# Substitutions in a minibinder against a DUF306 domain-containing protein

Target, a DUF306 domain-containing protein: MDSFEGAWGSTEPGEPHLQFAADGTVVGSDGCNRLMRKWTLEDGVIYFHQMVSTMMYCEGVDTWLQAAASARRQGETLQVFGRAGVQIGVLPRSA

Starting minibinder: MKYVLALIVQDKKTGRKEMWFSYSENWKSPRDADNFASNFADYALGWAVLIVDDGDEIVGIPYGMNPEKAREFVEKNMEEIRRSVRRFLRRARQ

In silico complex, binder last:
């Protein structure tokens, strides 16, 4: 079983979260829009691929997770990186 | 011309239908978007490939899985979909 498989973040309104499945899909929300992506794992780094998502407007919500390109598990947090390799956020493991 | 994928997804618990979108600058024909959509066939009731011009206007809806249902849904909701497509494409360019 993959060590990062399962849930990260919070399902509370306005909060980002991801749920990884062994079949290579990840589903979740950026706090505003639901999203689904494919993922692959290479040398401990999760790479996110093409995305489908809803397209709602949510005033005041920081939808940073939508820009995710890769991620790495650090203990009980998932460090999330954008296209430039710059960290754009973190998601704690869900309860 | 751009090709935008619109998928009809139904929440199994609530029964609500939502329109989900995708786009890639690497899609050079409607077939590219259609092939991509097949990766989500287990999650979608159907999909439509939208042909979008350089002004982000929808100018065609050639096909998809369950194309009659997808076309009907798009046509009934065209104004909302136009706004959503414009919003989606602007975000995708960032």

All structures and effects described here were predicted by computation, and none was measured in an experiment.

## Strand 2 and helix 2 along target residues 52 to 55

The first step, F21T in the binder's strand 2, was expected to hurt. F21 had shared a backbone hydrogen bond with target S53 and rested against target M55. With threonine, the binder could not be placed reliably on the target. Threonine can make the same backbone bond, so the missing ring was the likelier problem.

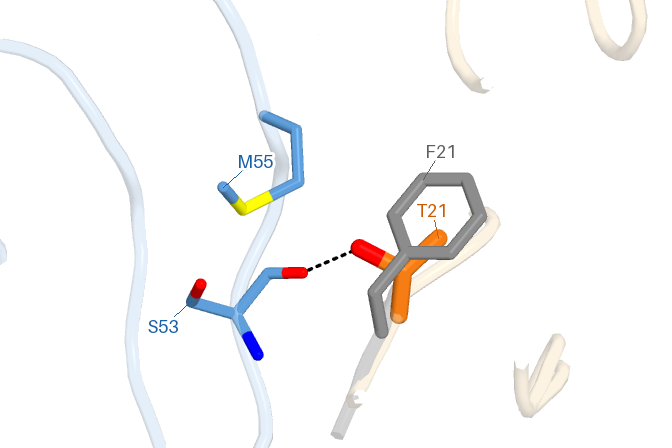
F21T with target S53 and M55, showing the old side chain in gray, the new one in orange and the target's residues in blue. Each close-up shows one of several predicted models, with close polar atoms joined by dashes; the text goes by what most predictions agree on, which may be fewer bonds.

F88Y, in helix 2 of the starting design, was expected to make little difference and was not kept. Both rings lay against target M55, and the added hydroxyl found no partner on the target.

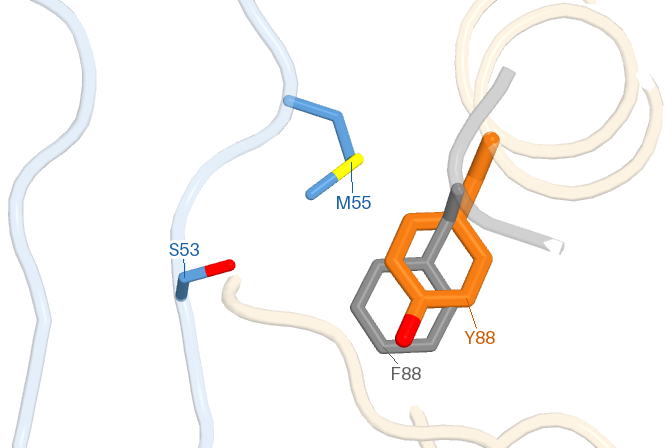
F88Y with target S53 and M55.

W20F, in strand 2, was expected to help greatly and gave the best design so far. The tryptophan had touched target R34, L35, M36, V52, S53 and T54, and phenylalanine reached all of these except M36. Elsewhere, binder N39 gained contact with target Q50, while binder L7 and F36 left target V52. These shifts suggested that the smaller ring let the binder settle differently while covering much the same patch. All later steps carried W20F.

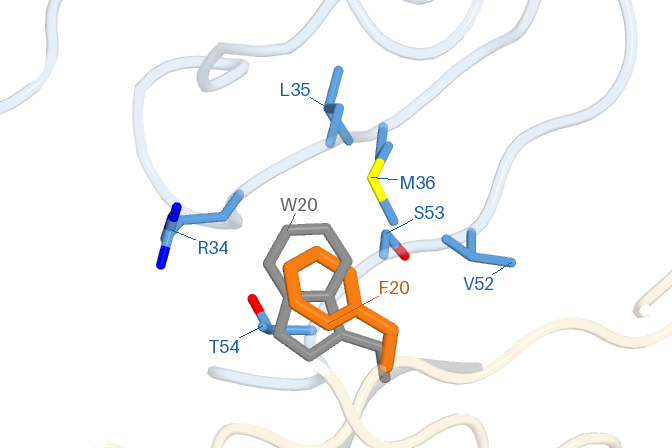
W20F with target R34, L35, M36, V52, S53 and T54.

## Helix 1 and strand 2 around target K38, Q50 and V52

No real change was expected from Y43E in helix 1, and tyrosine was retained. It had hydrogen-bonded to target D23 and leaned on target T25 and M36. Glutamate still touched M36, hydrogen-bonded to T25 and formed a salt bridge with target K38, but it also brought a negative charge close to D23. The gains and the repulsion may have cancelled.

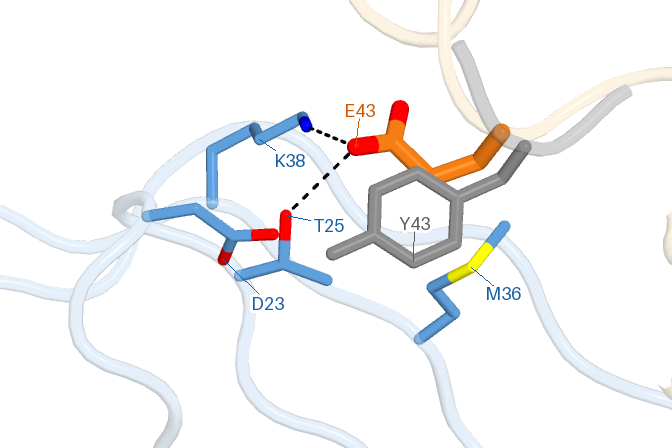
Y43E with target D23, T25, M36 and K38.

The helix 1 pair F40Y/Y43S was expected to hurt badly. F40 had sat against target M36, R37, K38, Q50 and V52. Tyrosine hydrogen-bonded to the backbone of M36 and Q50 but no longer packed against R37 or Q50, and serine at binder position 43 made no lasting contact. Binder L7 and F36 returned to target V52, and binder N39 gained a backbone hydrogen bond with target K38. The lost aromatic packing may have outweighed these gains, although neither substitution could be blamed alone.

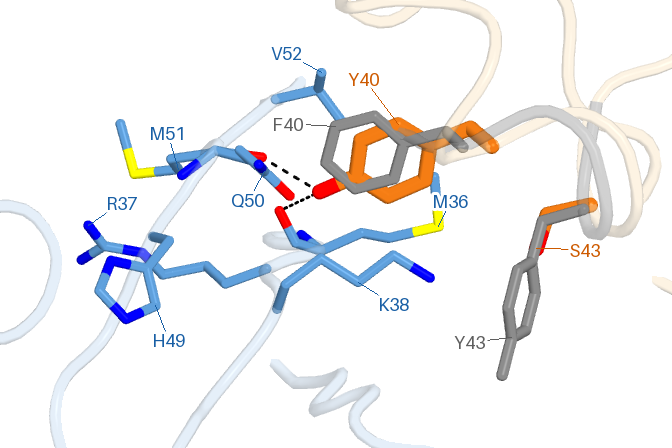
F40Y/Y43S with target M36, R37, K38, Q50 and V52.

S22I/F40L was also expected to do considerable harm. In strand 2, S22 had hydrogen-bonded to the backbone of target M51 and touched target V52. The pair removed both that hydroxyl and the ring at binder position 40, and the variant had no dependable modelled position on the target. Either loss could have been responsible.

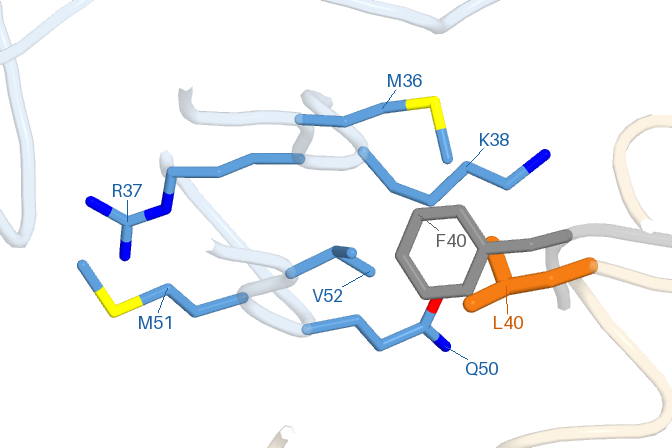
F40L with target M36, R37, K38, Q50, M51 and V52.

On its own, S22V was expected to hurt severely, and it again left the binder's placement uncertain. Valine cannot make serine's hydrogen bond to the backbone of target M51, and its branched side chain may have crowded a spot where the chains ran close together. The similar S22I could therefore have been enough to explain the previous step.

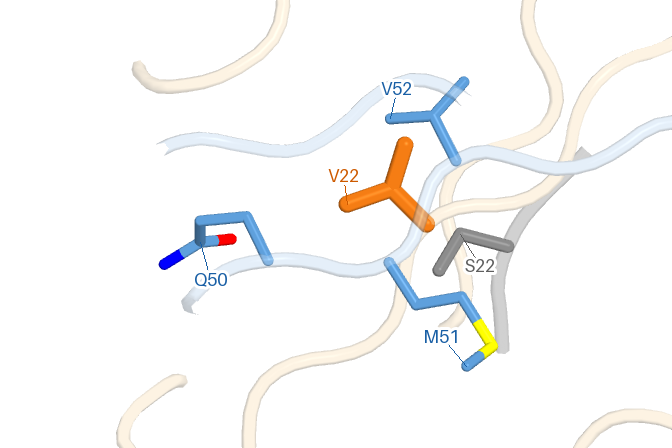
S22V with target Q50, M51 and V52.

N39H in helix 1 was expected neither to help nor to hurt, and it was set aside. Asparagine had touched target K38 and Q50. Histidine touched only Q50 but also hydrogen-bonded to it, apparently an even trade.

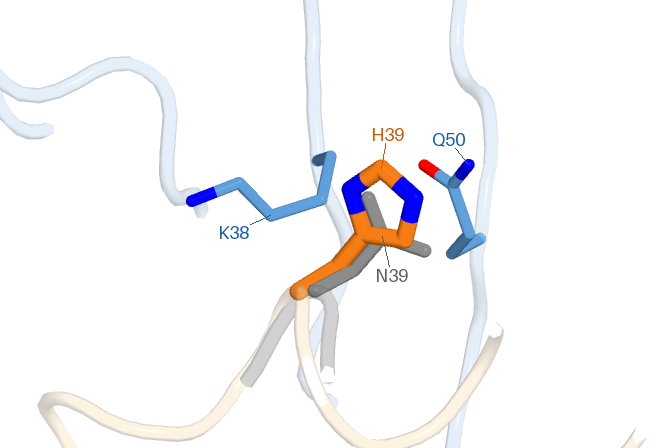
N39H with target K38 and Q50.

The next step, F40Q, was expected to hurt a great deal. No trustworthy arrangement of the complex emerged once a flexible, polar amide replaced the ring. This single substitution suggested that the patch formed by target M36, V52 and their neighbors needed a broad nonpolar partner.

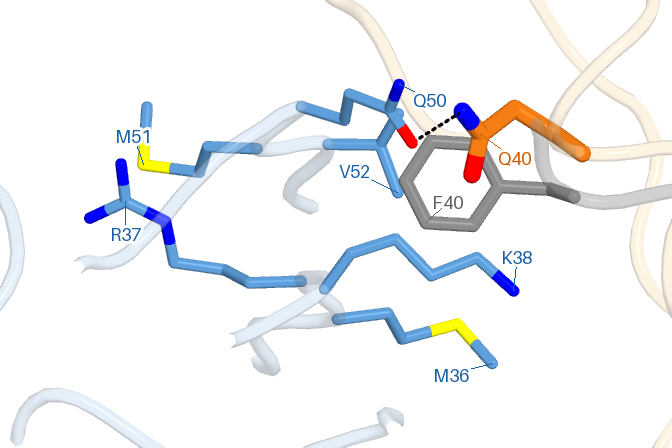
F40Q with target M36, R37, K38, Q50, M51 and V52.

## Helix 2 around target M55

S84F/R91L was expected to hurt relative to the best design so far, which still carried only W20F. Binder position 84 touched target M55 as either serine or phenylalanine. Leucine at 91 lost the arginine's contact with M55, and binder R87 lost its hydrogen bond to the M55 backbone. The helix seemed to hold the methionine less well, but the effects of the two substitutions could not be separated.

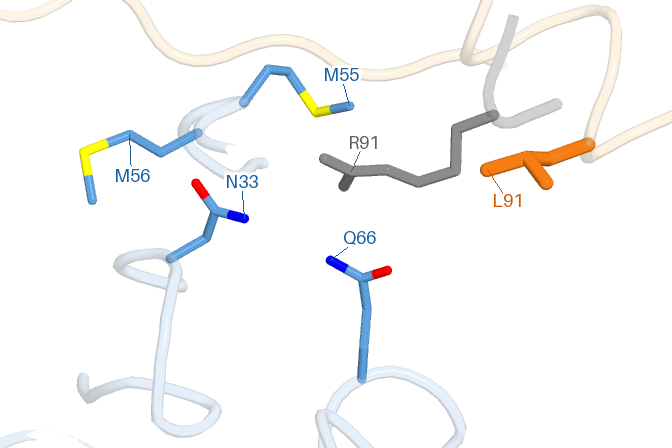
R91L with target N33, M55, M56 and Q66.

F88V was expected to help substantially, and it joined W20F in the best design so far. Valine kept the contact with target M55, while binder R91 gained a hydrogen bond to target S53 and binder E18 came to rest against target R34. A plausible reading was that the smaller nonpolar side chain left more room for M55 and let other residues approach the target.

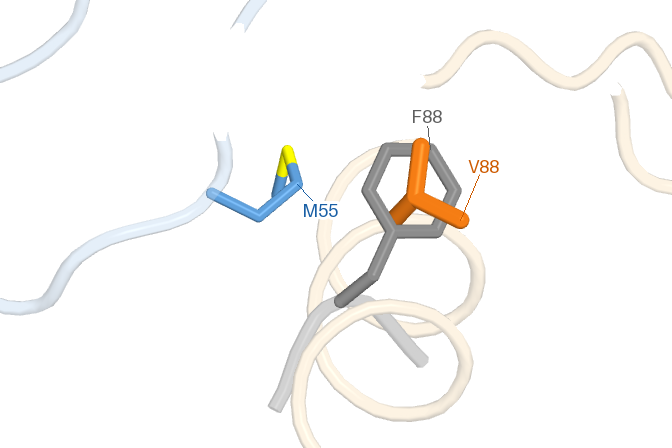
F88V with target M55.

At the same position, V88W was expected to hurt sharply, so valine stayed. Tryptophan still met target M55, and binder R91 reached target Y57. However, R91 lost its bond to target S53, binder R87 stopped packing against M55, and the salt bridge between binder D11 and target R34 broke. The bulky ring probably pushed the binder out of position, which fitted the preference for valine over both phenylalanine and tyrosine.

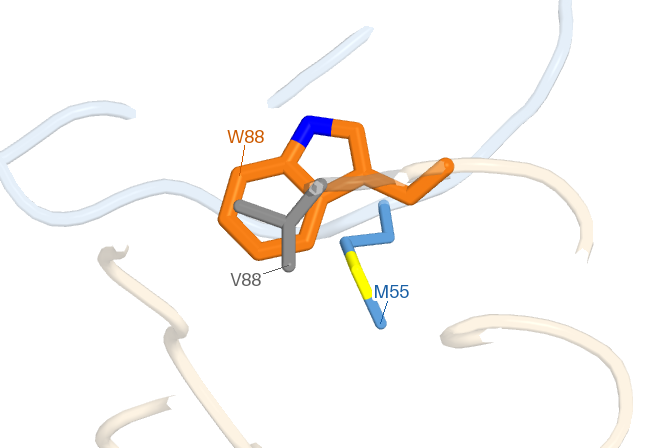
V88W with target M55.

## Positions outside the contact surface

P62R/I81A, in strand 4 and helix 2, was expected to help and was carried forward with W20F and F88V. Neither position made a persistent contact with the target before or after. Binder E18 ceased to pack against target R34, as did binder F40 against target M51. The contacts did not explain the gain, and neither substitution was tried alone.

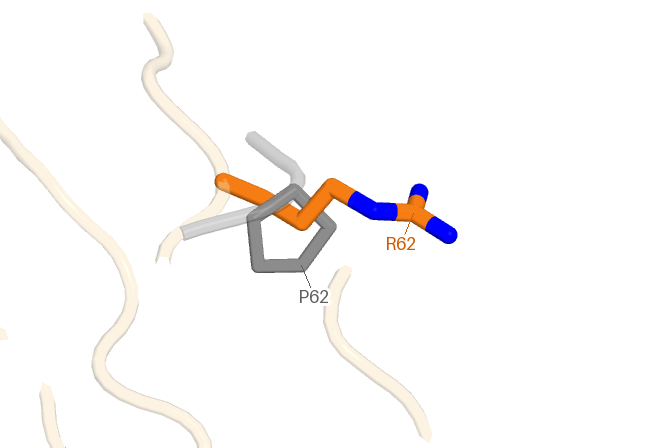
P62R, with no target residue near enough to be drawn.

## Across the helices and strands 1 and 2

F40R/R87I was expected to hurt heavily. Arginine at 40 hydrogen-bonded to the backbone of target Q50 and touched target Q50 and V52, but gave up the ring's contacts with target M36, R37 and K38. Isoleucine at 87 lay against target M55 and M56 without the former hydrogen bond to the M55 backbone. Binder F20 also left target L35 and binder N39 left target K38, although binder L7 regained target V52. The result agreed with a need for phenylalanine at 40, but R87I may have contributed.

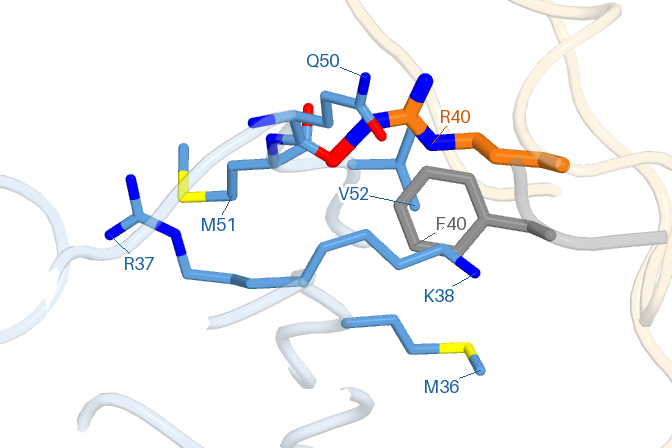
F40R with target M36, R37, K38, Q50, M51 and V52.

D11W in strand 1 was expected to have almost no effect and was not adopted. It exchanged a salt bridge with target R34 for packing against target V27 and R34. An arginine can pair with a carboxylate or lie against a ring, and here the two options appeared comparable.

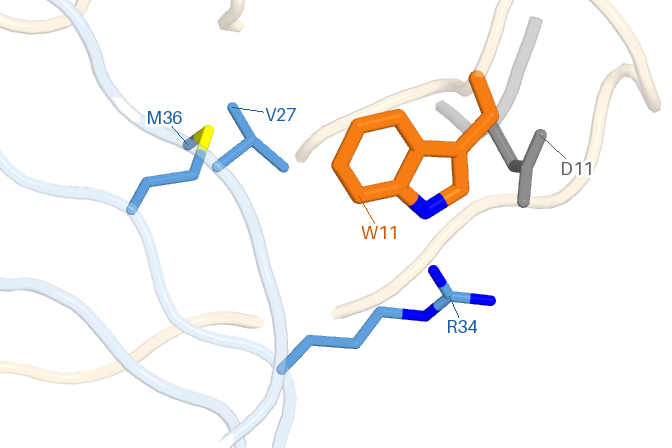
D11W with target V27, R34 and M36.

Tried again on the best design so far, N39H was once more expected to be neutral, and asparagine remained. Histidine kept the backbone hydrogen bond with target K38 and the contacts with target K38 and Q50. It added a hydrogen bond to Q50, perhaps offset by binder F20 losing the contact it had by then made with target M36.

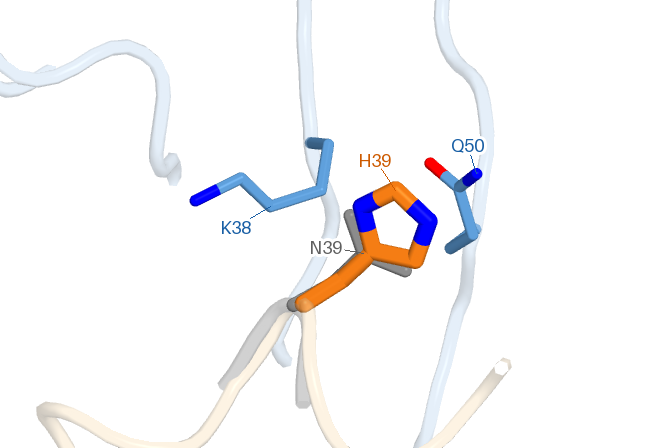
N39H with target K38 and Q50.

F21Y was expected to leave the design much as it was, and it was not kept. Tyrosine preserved the backbone hydrogen bond with target S53 and the packing against target M55, while binder V9 gained contact with target M36. Set beside F21T, this suggested that the ring mattered and that a hydroxyl on it was tolerated.

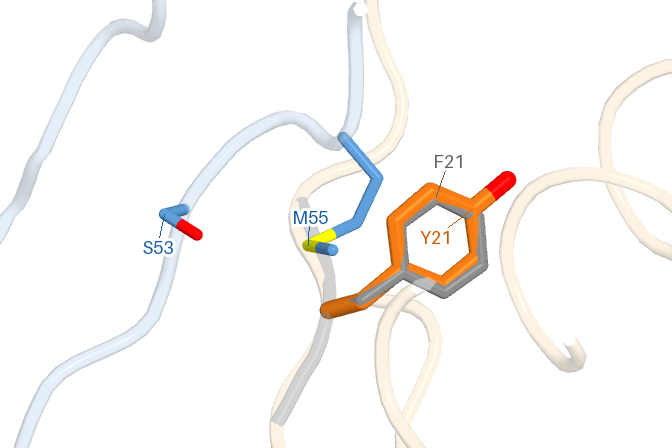
F21Y with target S53 and M55.

## The whole interface

The best design overall carried W20F/P62R/I81A/F88V and was predicted to be far better than the starting design.

Its sequence: MKYVLALIVQDKKTGRKEMFFSYSENWKSPRDADNFASNFADYALGWAVLIVDDGDEIVGIRYGMNPEKAREFVEKNMEEARRSVRRVLRRARQ

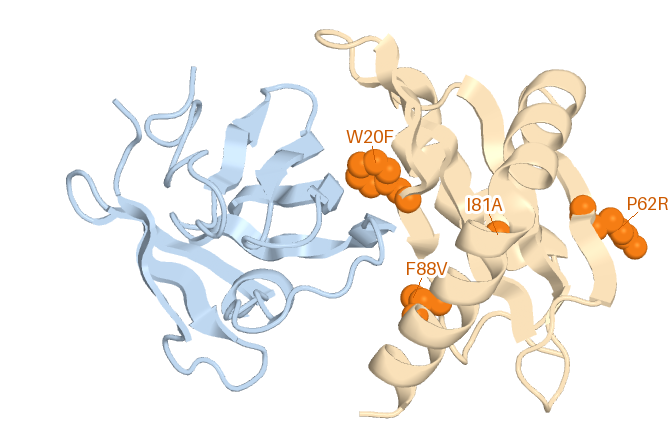
The final complex, with the target in pale blue, the binder in pale orange and the side chains that differ from the start as orange spheres.

The predictions favored a binder that laid strand 2 along target residues 51 to 55. That strand did best with phenylalanine rather than tryptophan at 20, phenylalanine or tyrosine at 21, and a small hydrogen-bonding serine at 22. In helix 1, they favored F40 over the patch around target M36 and V52. In helix 2, they favored a compact valine at 88 against target M55, flanked by R87 and R91, which hydrogen-bonded to the target but were only ever replaced in paired substitutions.

Binder D11 and E18 formed salt bridges with target R34, although position 11 also accepted tryptophan, just as 39 accepted histidine and 43 glutamate. P62R/I81A was favored as a pair, for no evident reason. The predictions argued against threonine at 21, branched nonpolar side chains at 22 and tryptophan at 88, and against every variant that replaced F40, even those that added hydrogen bonds.